Improving a nanobody against ribosomal protein uL14, one variant at a time

The target was the large ribosomal subunit protein uL14 from Methanococcus maripaludis, a component of the ribosome. The binder was a nanobody of 114 residues, numbered sequentially along the chain. No laboratory measurement supports anything below: the structures and the binding outcomes alike are computed. Each variant was compared with the parent, meaning the best design so far.

Target sequence: MKGLGSNIVRSLPNGARLVCADNTGAKELEVIAVKNYVGTVRRLPAGGVGHMVFVSVKKGTPEMRKQVLPAIIIRQKKEYRRADGTRVKFEDNAAVIVTPEGTPKGSEIKGPVSKEAAERWPGVSRLAKIIH

Starting binder sequence: QVQLVETGGGLVQPGGSLRLSCTASGFISDDDPMTWYRQAPGKQRELVAVIEGRDGKTNYTDSVRGRFTISRDNTKNMVYLQMNSLKPEDTAVYYCNVFGNKSWGQGTQVTVSS

The two are predicted to dock like this:
């Protein structure tokens, strides 16, 4: 039943600011590139929970600032629907920094991780304390 | 699956230049970002540059901004990295990739030494 996943509203385009929810030393991220999962040129590319994006680190330790890195979006403020009809939203837009393969660079994730991110990314799931 | 072949590496003196090329085989959407990474000995692979497919916007890690230029040719499924004003700390194996692809090529060695 592959078509029964969540219907994610992709609300986080280039320029969106994200809280960094890991312990890498980064605090605030800016989305700089997203994969365009829809082939229409009339729609701006944007990310949502469970998507990998490229970010730049805008706030954090000196080591982390101004780096460009892959990250996985684990929470989004914009409400979306799950296949069972449940509507979900989070209190912030948050991501964790990862390797290109999706392995978290940090050792801890702060706050809840969306079910969508945890299901898609095993490394994120292993560090999640709470999955909503 | 996308296979990647990086070329253009070599030995160069500090202050020199190299142009890396990457050929991708397989299906690539013109809208997908393309990237260059590098891995120095004993270090993790780091993202160096990204170029978006649709609008061609580029972003660079701070240590290379102003010295490296990423570009792409969607008609040939190629991405390039023009590296100017090279420094010894740029010594690494350089890899290209397409966003979402989990396979890596062999990379191309860049060595900057006097």
């Amino acid at each position: 039943m592959k078509g029964l996943g969540s219907n994610i509203v992709r609300s986080l385009p280039n320029g969106a600011r994200l809280v960094c929810a890991d312990n890498t030393g980064a605090k605030e991220l800016e989305v700089i590139a997203v994969k365009n999962y829809v082939g229409t040129v009339r729609r701006l590319p944007a990310g949502g929970v469970g998507h990998m994006v490229f970010v730049s680190v805008k706030k954090g330790t000196p080591e982390m600032r101004k780096q460009v890195l892959p990250a996985i979006i684990i929470r989004q403020k914009k409400e979306y629907r799950r296949a069972d009809g449940t509507r979900v939203k989070f209190e912030d837009n948050a991501a964790v920094i990862v390797t290109p393969e999706g392995t978290p660079k940090g050792s801890e994730i702060k706050g809840p991780v969306s079910k969508e991110a945890a299901e898609r990314w095993p490394g994120v799931s292993r560090l999640a304390k709470i999955i909503h | 699956q996308v296979q990647l072949v990086e070329t253009g590496g070599g030995l160069v003196q500090p202050g020199g230049s190299l142009r890396l090329s990457c050929t991708a085989s397989g299906f690539i959407s013109d809208d997908d970002p393309m990237t260059w990474y590098r891995q120095a000995p004993g270090k993790q692979r780091e993202l160096v540059a990204v170029i978006e497919g649709r609008d061609g916007k580029t972003n660079y890690t701070d240590s290379v901004r102003g010295r490296f230029t990423i570009s792409r040719d969607n008609t040939k499924n190629m991405v390039y990295l023009q590296m100017n004003s090279l420094k010894p700390e740029d010594t690494a194996v350089y890899y290209c990739n397409v966003f979402g692809n989990k396979s890596w090529g062999q990379g191309t060695q860049v060595t900057v030494s006097s």

In the starting model, the binder sat across target strands and loops running from N14 to E101. F99, in the third CDR loop, packed on target residues V34, K35, M52, V53 and F54. In the first loop, D31 packed on N36, P33 on A33 and V34, and T35 on F54, while D32 formed a salt bridge with K35. In the second loop, V50 packed on F54, E52 hydrogen-bonded to N14 and packed on A33, R54 packed on P45, and N59 packed on I32. Among the framework residues, L47 packed on F54, V68 and L69, D62 met K66, Y37 and W104 packed on P100, and R45 formed a salt bridge with E101.

1. The variant with P33->V, E52->R and F99->P looked like a much worse binder than the parent, by prediction, so the starting design remained the parent. The swaps touched all three CDR loops. P33 had packed on the target's A33 and V34, E52 had bonded to N14, and F99 had covered the patch around F54. None of the replacements settled into a position that could be trusted. Proline is smaller than phenylalanine and has no aromatic ring, which may have cost contact at 99, but the three effects cannot be separated.

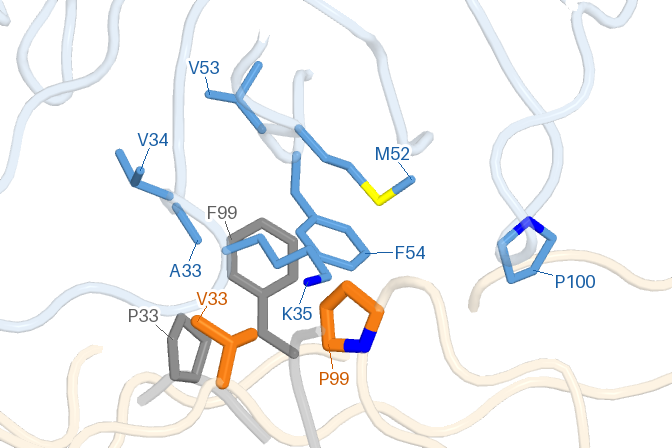
Close-up of P33->V and F99->P, with the old side chains gray, the new ones orange and target residues including A33, V34, K35 and F54 blue. Only one of the repeated predictions is pictured each time, with dashes for its possible hydrogen bonds; the text counts only contacts that most of the models share.

2. With V50->I and F99->A together on the binder, predicted affinity decreased sharply relative to the parent, which was kept. V50, in the second loop, had packed on the target's F54, beside the broad contact made by F99. The model gave no dependable placement for I50 or A99. Alanine is far smaller than phenylalanine, so a poorly filled patch is a plausible cause, though V50->I may have contributed.

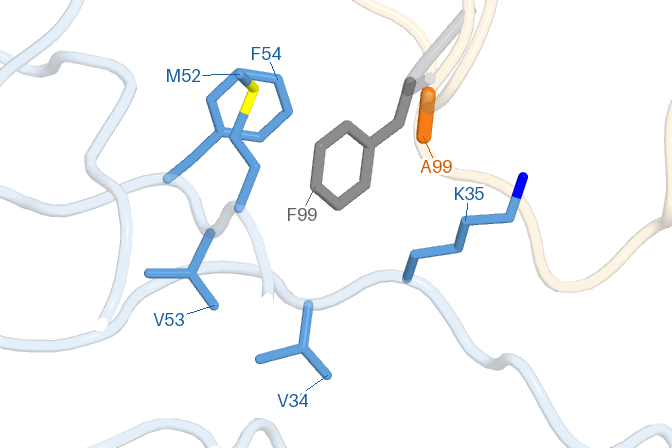
Close-up of F99->A, the variant laid onto the earlier design's pose, with target residues V34, K35, M52, V53 and F54.

3. With R54->M, the binder appeared to bind the target less tightly in the prediction, and the swap was dropped. R54, in the second loop, had packed on the target's P45. This swap was made alone, so the decline belongs to it. Methionine removes arginine's positive charge, but the position of M54 was too uncertain to show why that should matter.

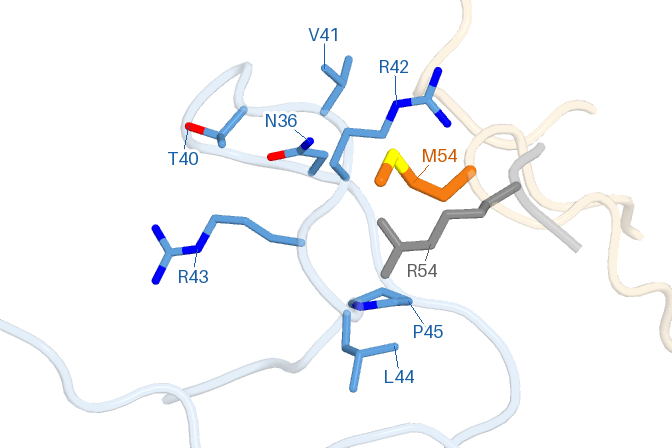
Close-up of R54->M, with target residues N36, T40, V41, R42, R43, L44 and P45.

4. Introducing E52->R gave a predicted improvement in binding, and the variant became the new parent. E52 had hydrogen-bonded to the target's N14 and packed on A33. R52 packed on both, and its side chain also hydrogen-bonded to the backbone of I32. Elsewhere, the side chain of R65 gained a hydrogen bond to the backbone of K66. Arginine is longer than glutamate, and that extra reach probably helped. As the only swap, it earns the credit.

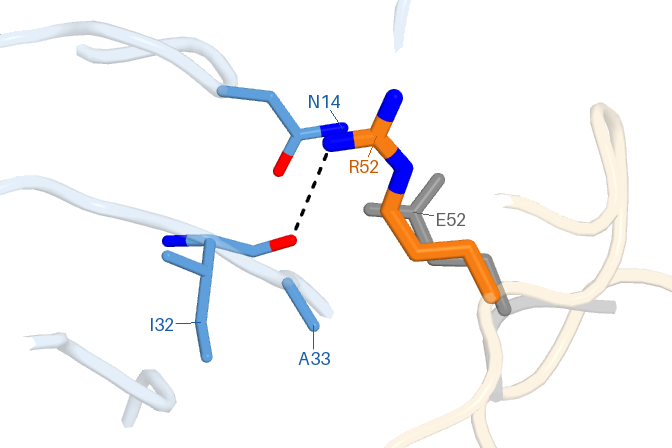
Close-up of E52->R, with target residues N14, I32 and A33.

5. The F99->E variant looked like a much worse binder than the parent, by prediction, and was set aside. F99 still packed on V34, K35, M52, V53 and F54 in the parent. E99 had no reliably modelled position. The likely problem is that glutamate put a negative charge where the target offers mostly nonpolar surface, with K35 nearby evidently not enough to compensate. No other swap was involved, so the loss can be assigned to position 99.

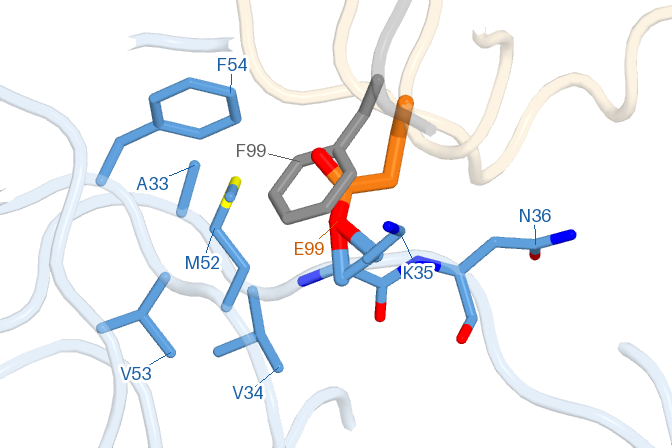
Close-up of F99->E, with target residues A33, V34, K35, N36, M52, V53 and F54.

6. With D31->Y, D32->L and R54->Y on the binder, predicted affinity decreased greatly relative to the parent, which stood. In the first loop, D31 had packed on the target's N36 and D32 had held a salt bridge with K35. R54 now only grazed N36, T40 and V41. The new side chains could not be placed with confidence. Leucine is uncharged and cannot form a salt bridge with K35, which may explain part of the loss, but the swaps came as a set.

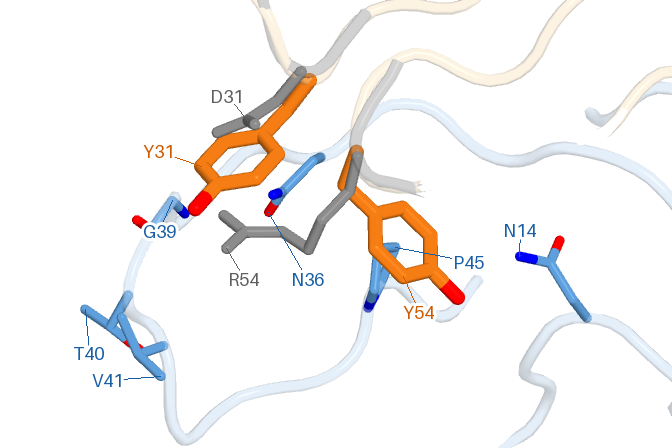
Close-up of D31->Y and R54->Y, the variant laid onto the earlier design's pose, with target residues including N36, G39, T40, V41 and P45.

7. With V50->F and F99->H, the binder appeared to bind the target much less tightly in the prediction, and neither swap was kept. The whole binder settled differently on the target. F50 packed on I32, where V50 had packed on F54. H99 packed on F54 and V68 and its side chain hydrogen-bonded to the backbone of V68, but contact with V34, K35, M52 and V53 was gone. Histidine is more polar than phenylalanine, so one new hydrogen bond may not have repaid the lost nonpolar cover.

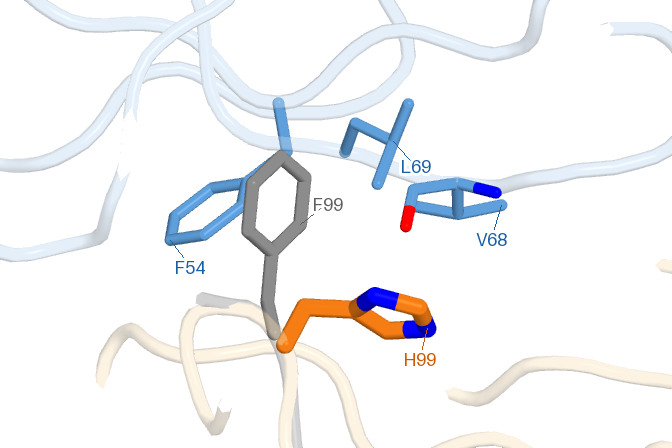
Close-up of F99->H, the old binder laid onto the new pose, with target residues F54, V68 and L69.

8. Introducing R52->Y and R54->H gave a large predicted decline in binding, and the parent was unchanged. R52 had packed on the target's N14 and A33 and bonded to the backbone of I32, while R54 had made only slight contact. Neither new residue had a trustworthy position. Tyrosine lacks arginine's positive charge and flexible chain, so it may not have replaced those contacts, though R54->H was present too.

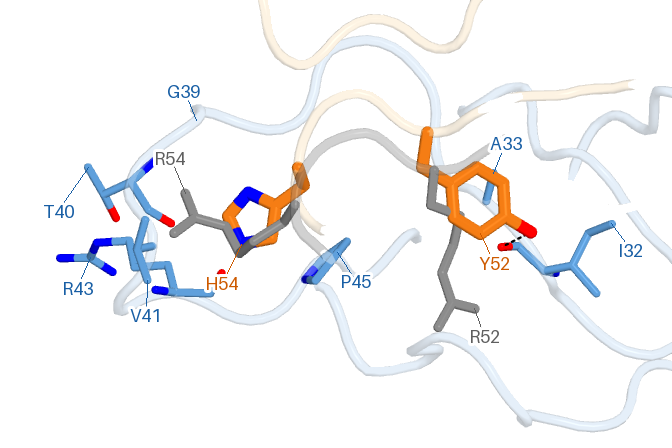
Close-up of R52->Y and R54->H, with target residues including I32, A33, T40, V41, R43 and P45.

9. The variant with P33->V and R54->G looked like a better binder than the parent, by prediction, and took its place. P33 had packed on the target's A33 and V34; V33 packed on A33 and F54. R54 had been only grazing the target, and G54 made no steady contact at all. Valine's nonpolar side chain suits F54, and little contact was given up at 54, but the pair was never split, so the credit is shared.

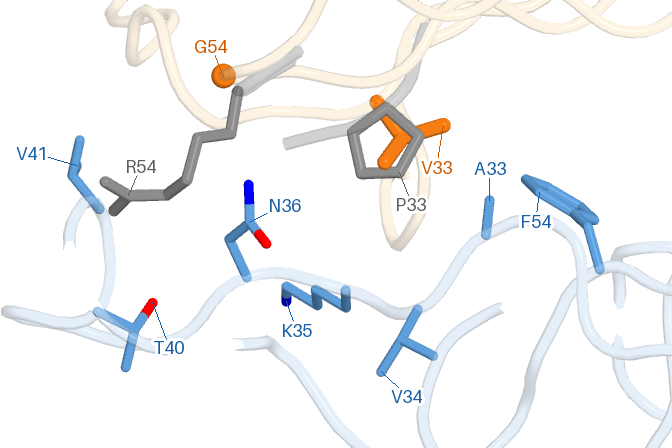
Close-up of P33->V and R54->G, with target residues including A33, V34, N36, T40, V41 and F54.

10. With D30->S, N59->Y and F99->M on the binder, predicted affinity increased relative to the parent, and all three swaps were carried forward. Position 30, in the first loop, had no steady target contact before or after. Y59 packed on I32, as N59 had. M99 kept V34, K35, V53 and F54, lost M52 and gained A33. Methionine is nonpolar and flexible, so it could plausibly fill the space F99 had filled. Which swap mattered most is unknown.

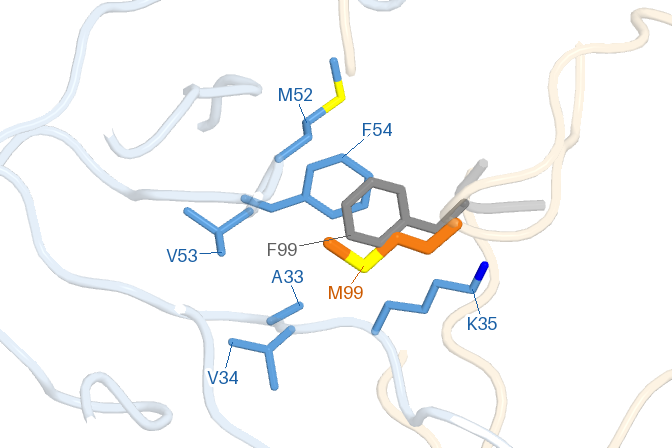
Close-up of F99->M, with target residues A33, V34, K35, M52, V53 and F54.

11. With D31->E, R52->Y and Y59->A, the binder appeared to bind the target much less tightly in the prediction, and the parent stayed. D31 had packed on N36, with its backbone hydrogen-bonded there; R52 had held N14, A33 and the I32 backbone; Y59 had packed on I32. None of the replacements was placed confidently. Alanine is much smaller than tyrosine, so cover over I32 probably shrank, but the contacts do not apportion the blame.

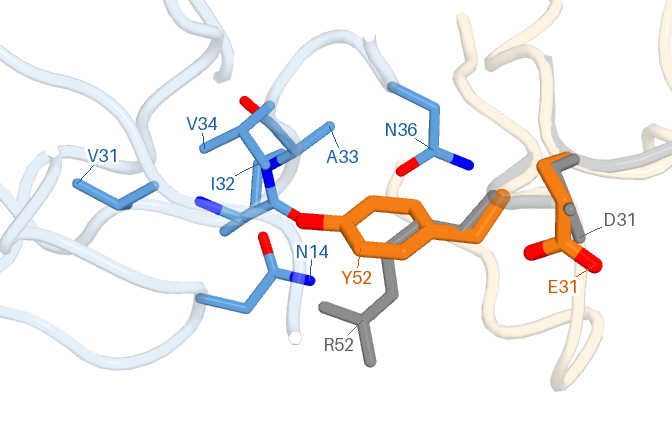
Close-up of D31->E and R52->Y, the variant laid onto the earlier design's pose, with target residues including N14, I32, A33 and N36.

12. Introducing V33->Q and Y59->L gave a large predicted decline in binding, and the pair was discarded. V33 had packed on the target's A33 and F54; the side chain of Q33 instead hydrogen-bonded to the backbone of V34. L59 still packed on I32. Elsewhere, L47 lost L69, R52 lost N14, and the T61 side chain lost its hydrogen bond to the backbone of V68. Glutamine's polarity probably fits poorly beside F54.

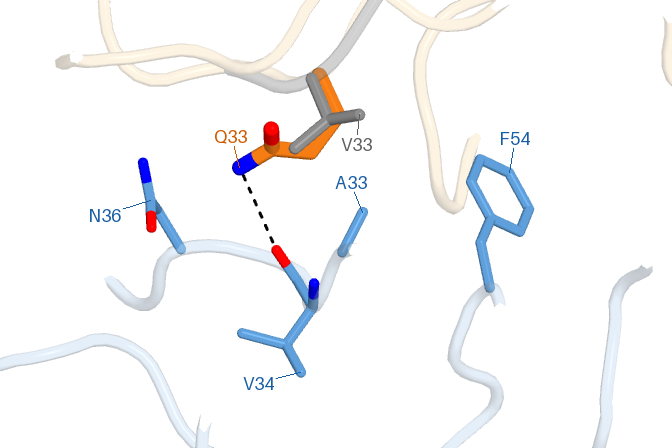
Close-up of V33->Q, with target residues A33, V34, N36 and F54.

13. The variant with D31->F, D32->F and G100->A looked like a much worse binder than the parent, by prediction, and went no further. F31 packed on G39 and T40 and F32 on V38, while the backbone of A100 bonded to N36. M99 gained N36 and Y37, and W104 gained a hydrogen bond to E101. Against that, D31's backbone bond to N36, V50's packing on F54, M99's on A33 and T61's bond to V68 all disappeared. The two bulky aromatic rings may have drawn the binder away from its central contacts.

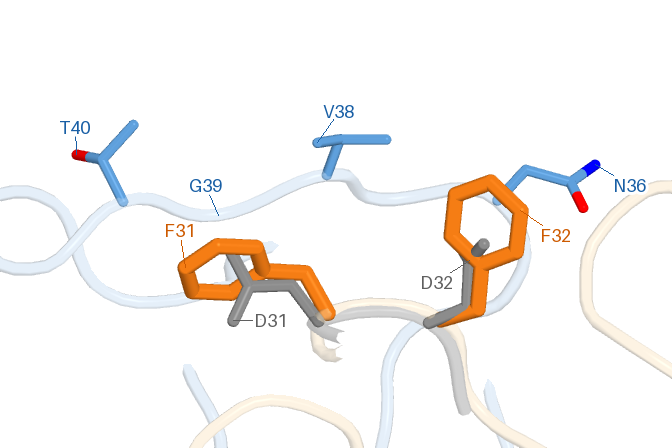
Close-up of D31->F and D32->F, with target residues N36, V38, G39 and T40.

14. With V33->S and Y59->G on the binder, predicted affinity decreased greatly relative to the parent, which held its place. S33 only brushed A33 and V34, and G59 touched V68 slightly rather than packing on I32. The D31 backbone bond to N36 and the T61 bond to V68 were also lost. Both new residues are smaller than the old ones, which probably left less surface covered.

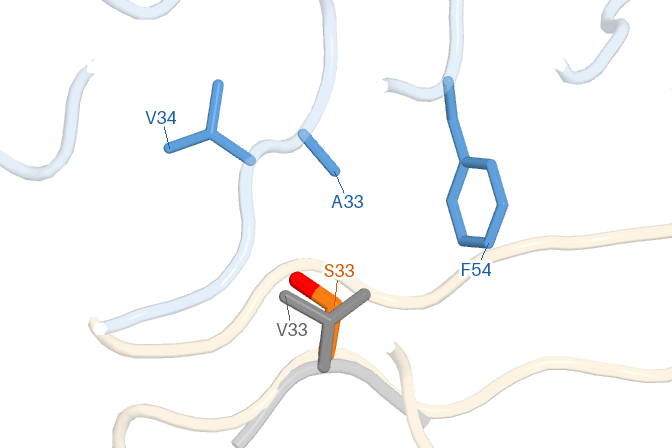
Close-up of V33->S, with target residues A33, V34 and F54.

15. With D31->H, R52->I and Y59->M, the binder appeared to bind the target much less tightly in the prediction, and the parent was retained. H31 packed on N36 and Y37 but lost the backbone bond to N36. I52 kept only A33, and M59 still packed on I32. W104 gained a bond to E101, while L47 lost L69 and P70, and T61 lost V68. Isoleucine's side chain cannot hydrogen-bond, which accounts for the missing link to I32's backbone and perhaps some of the decline.

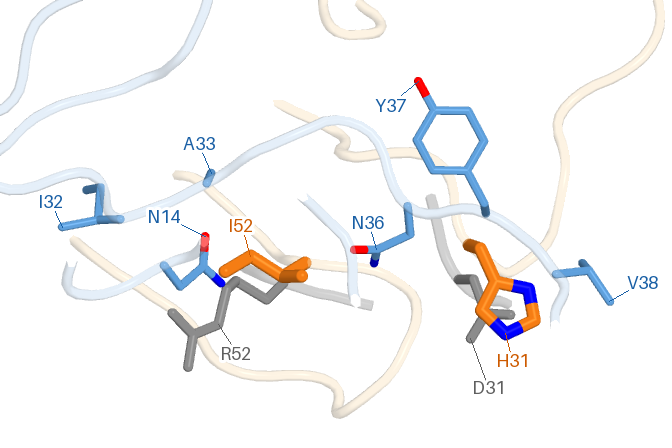
Close-up of D31->H and R52->I, with target residues N14, I32, A33, N36, Y37 and V38.

16. Introducing V50->L and G100->D gave a predicted decline in binding, and neither swap was adopted. L50 kept F54 and added I32, while D100 touched K35 and M52 only lightly. W104 gained a hydrogen bond to E101, but L47 lost P70, T61 lost V68 and M99 lost A33. Leucine is larger than valine, and the extra bulk may have disturbed its neighbors, although G100->D could equally be responsible.

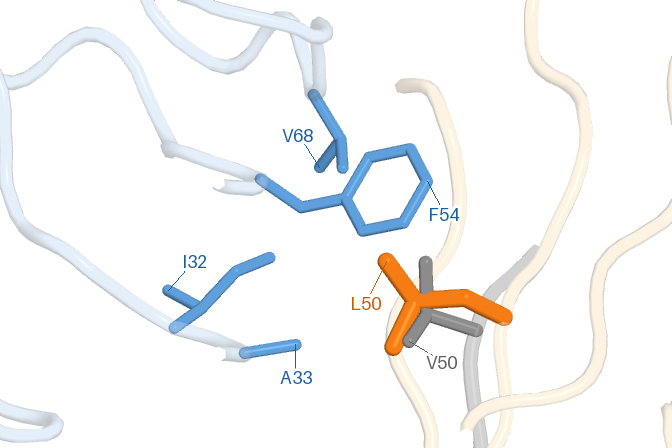
Close-up of V50->L, with target residues I32, A33, F54 and V68.

17. The variant with D32->T and V50->G looked like a much worse binder than the parent, by prediction, and was rejected. D32 had only grazed N36 in this parent, whereas V50 had packed on F54. Neither new residue was placed reliably. Glycine has no side chain to cover F54, a likely source of the loss, though D32->T was not tested separately.

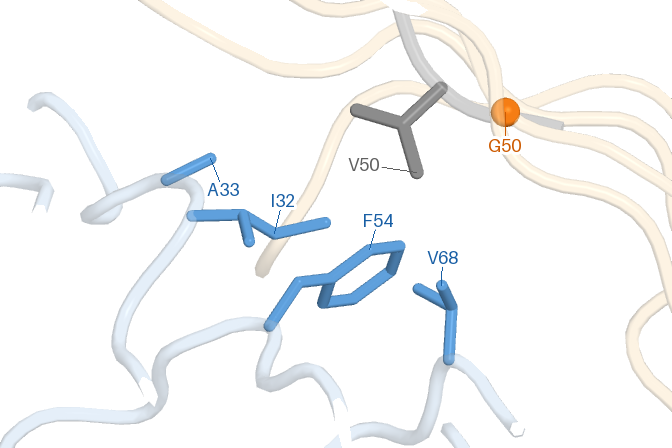
Close-up of V50->G, with target residues I32, A33, F54 and V68.

The overall best was therefore the variant from paragraph 10, carrying D30->S, P33->V, E52->R, R54->G, N59->Y and F99->M. Its predicted binding was far better than that of the starting design.

Final binder sequence: QVQLVETGGGLVQPGGSLRLSCTASGFISSDDVMTWYRQAPGKQRELVAVIRGGDGKTYYTDSVRGRFTISRDNTKNMVYLQMNSLKPEDTAVYYCNVMGNKSWGQGTQVTVSS

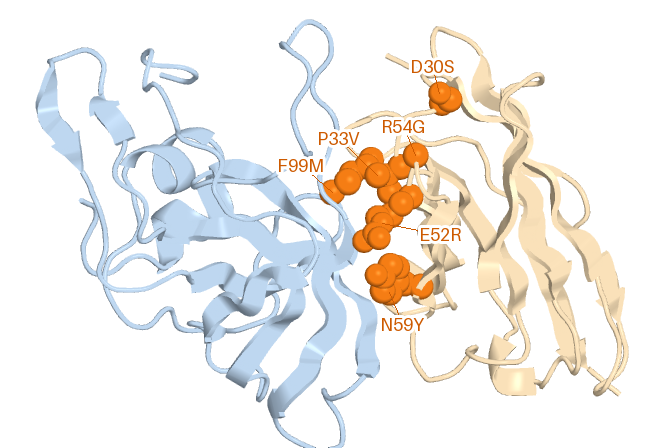
The whole final complex, with the target pale blue, the binder pale orange and the side chains that differ from the start shown as orange spheres.

What this target wants, as far as the predictions go, is nonpolar cover over the patch formed by its A33, V34, V53 and F54. Position 99 carries much of it and favors a large nonpolar side chain: phenylalanine and methionine served, glutamate alone was costly, and proline, alanine and histidine appeared only in losing sets. Position 33 favors valine beside F54; glutamine and serine fared badly, though always with a change at 59. Valine is the safest choice at 50, since isoleucine, phenylalanine, leucine and glycine all fell in losing combinations.

Around that patch, the predictions favor arginine at 52, reaching N14, A33 and the backbone of I32. Tyrosine at 59 belongs to the best design, but its own share is unproven. D31 is best left alone, as every set that changed it lost, and the same caution applies to D32 and G100. At 54, methionine alone was harmful, yet glycine was tolerated alongside P33->V, so contact there seems dispensable. The T61 bond to V68 also deserves protection: it vanished in several losing variants, even where W104 gained a bond to E101. Avoid charge or lost bulk at the center, and do not count a new contact at the edge as payment for one lost there.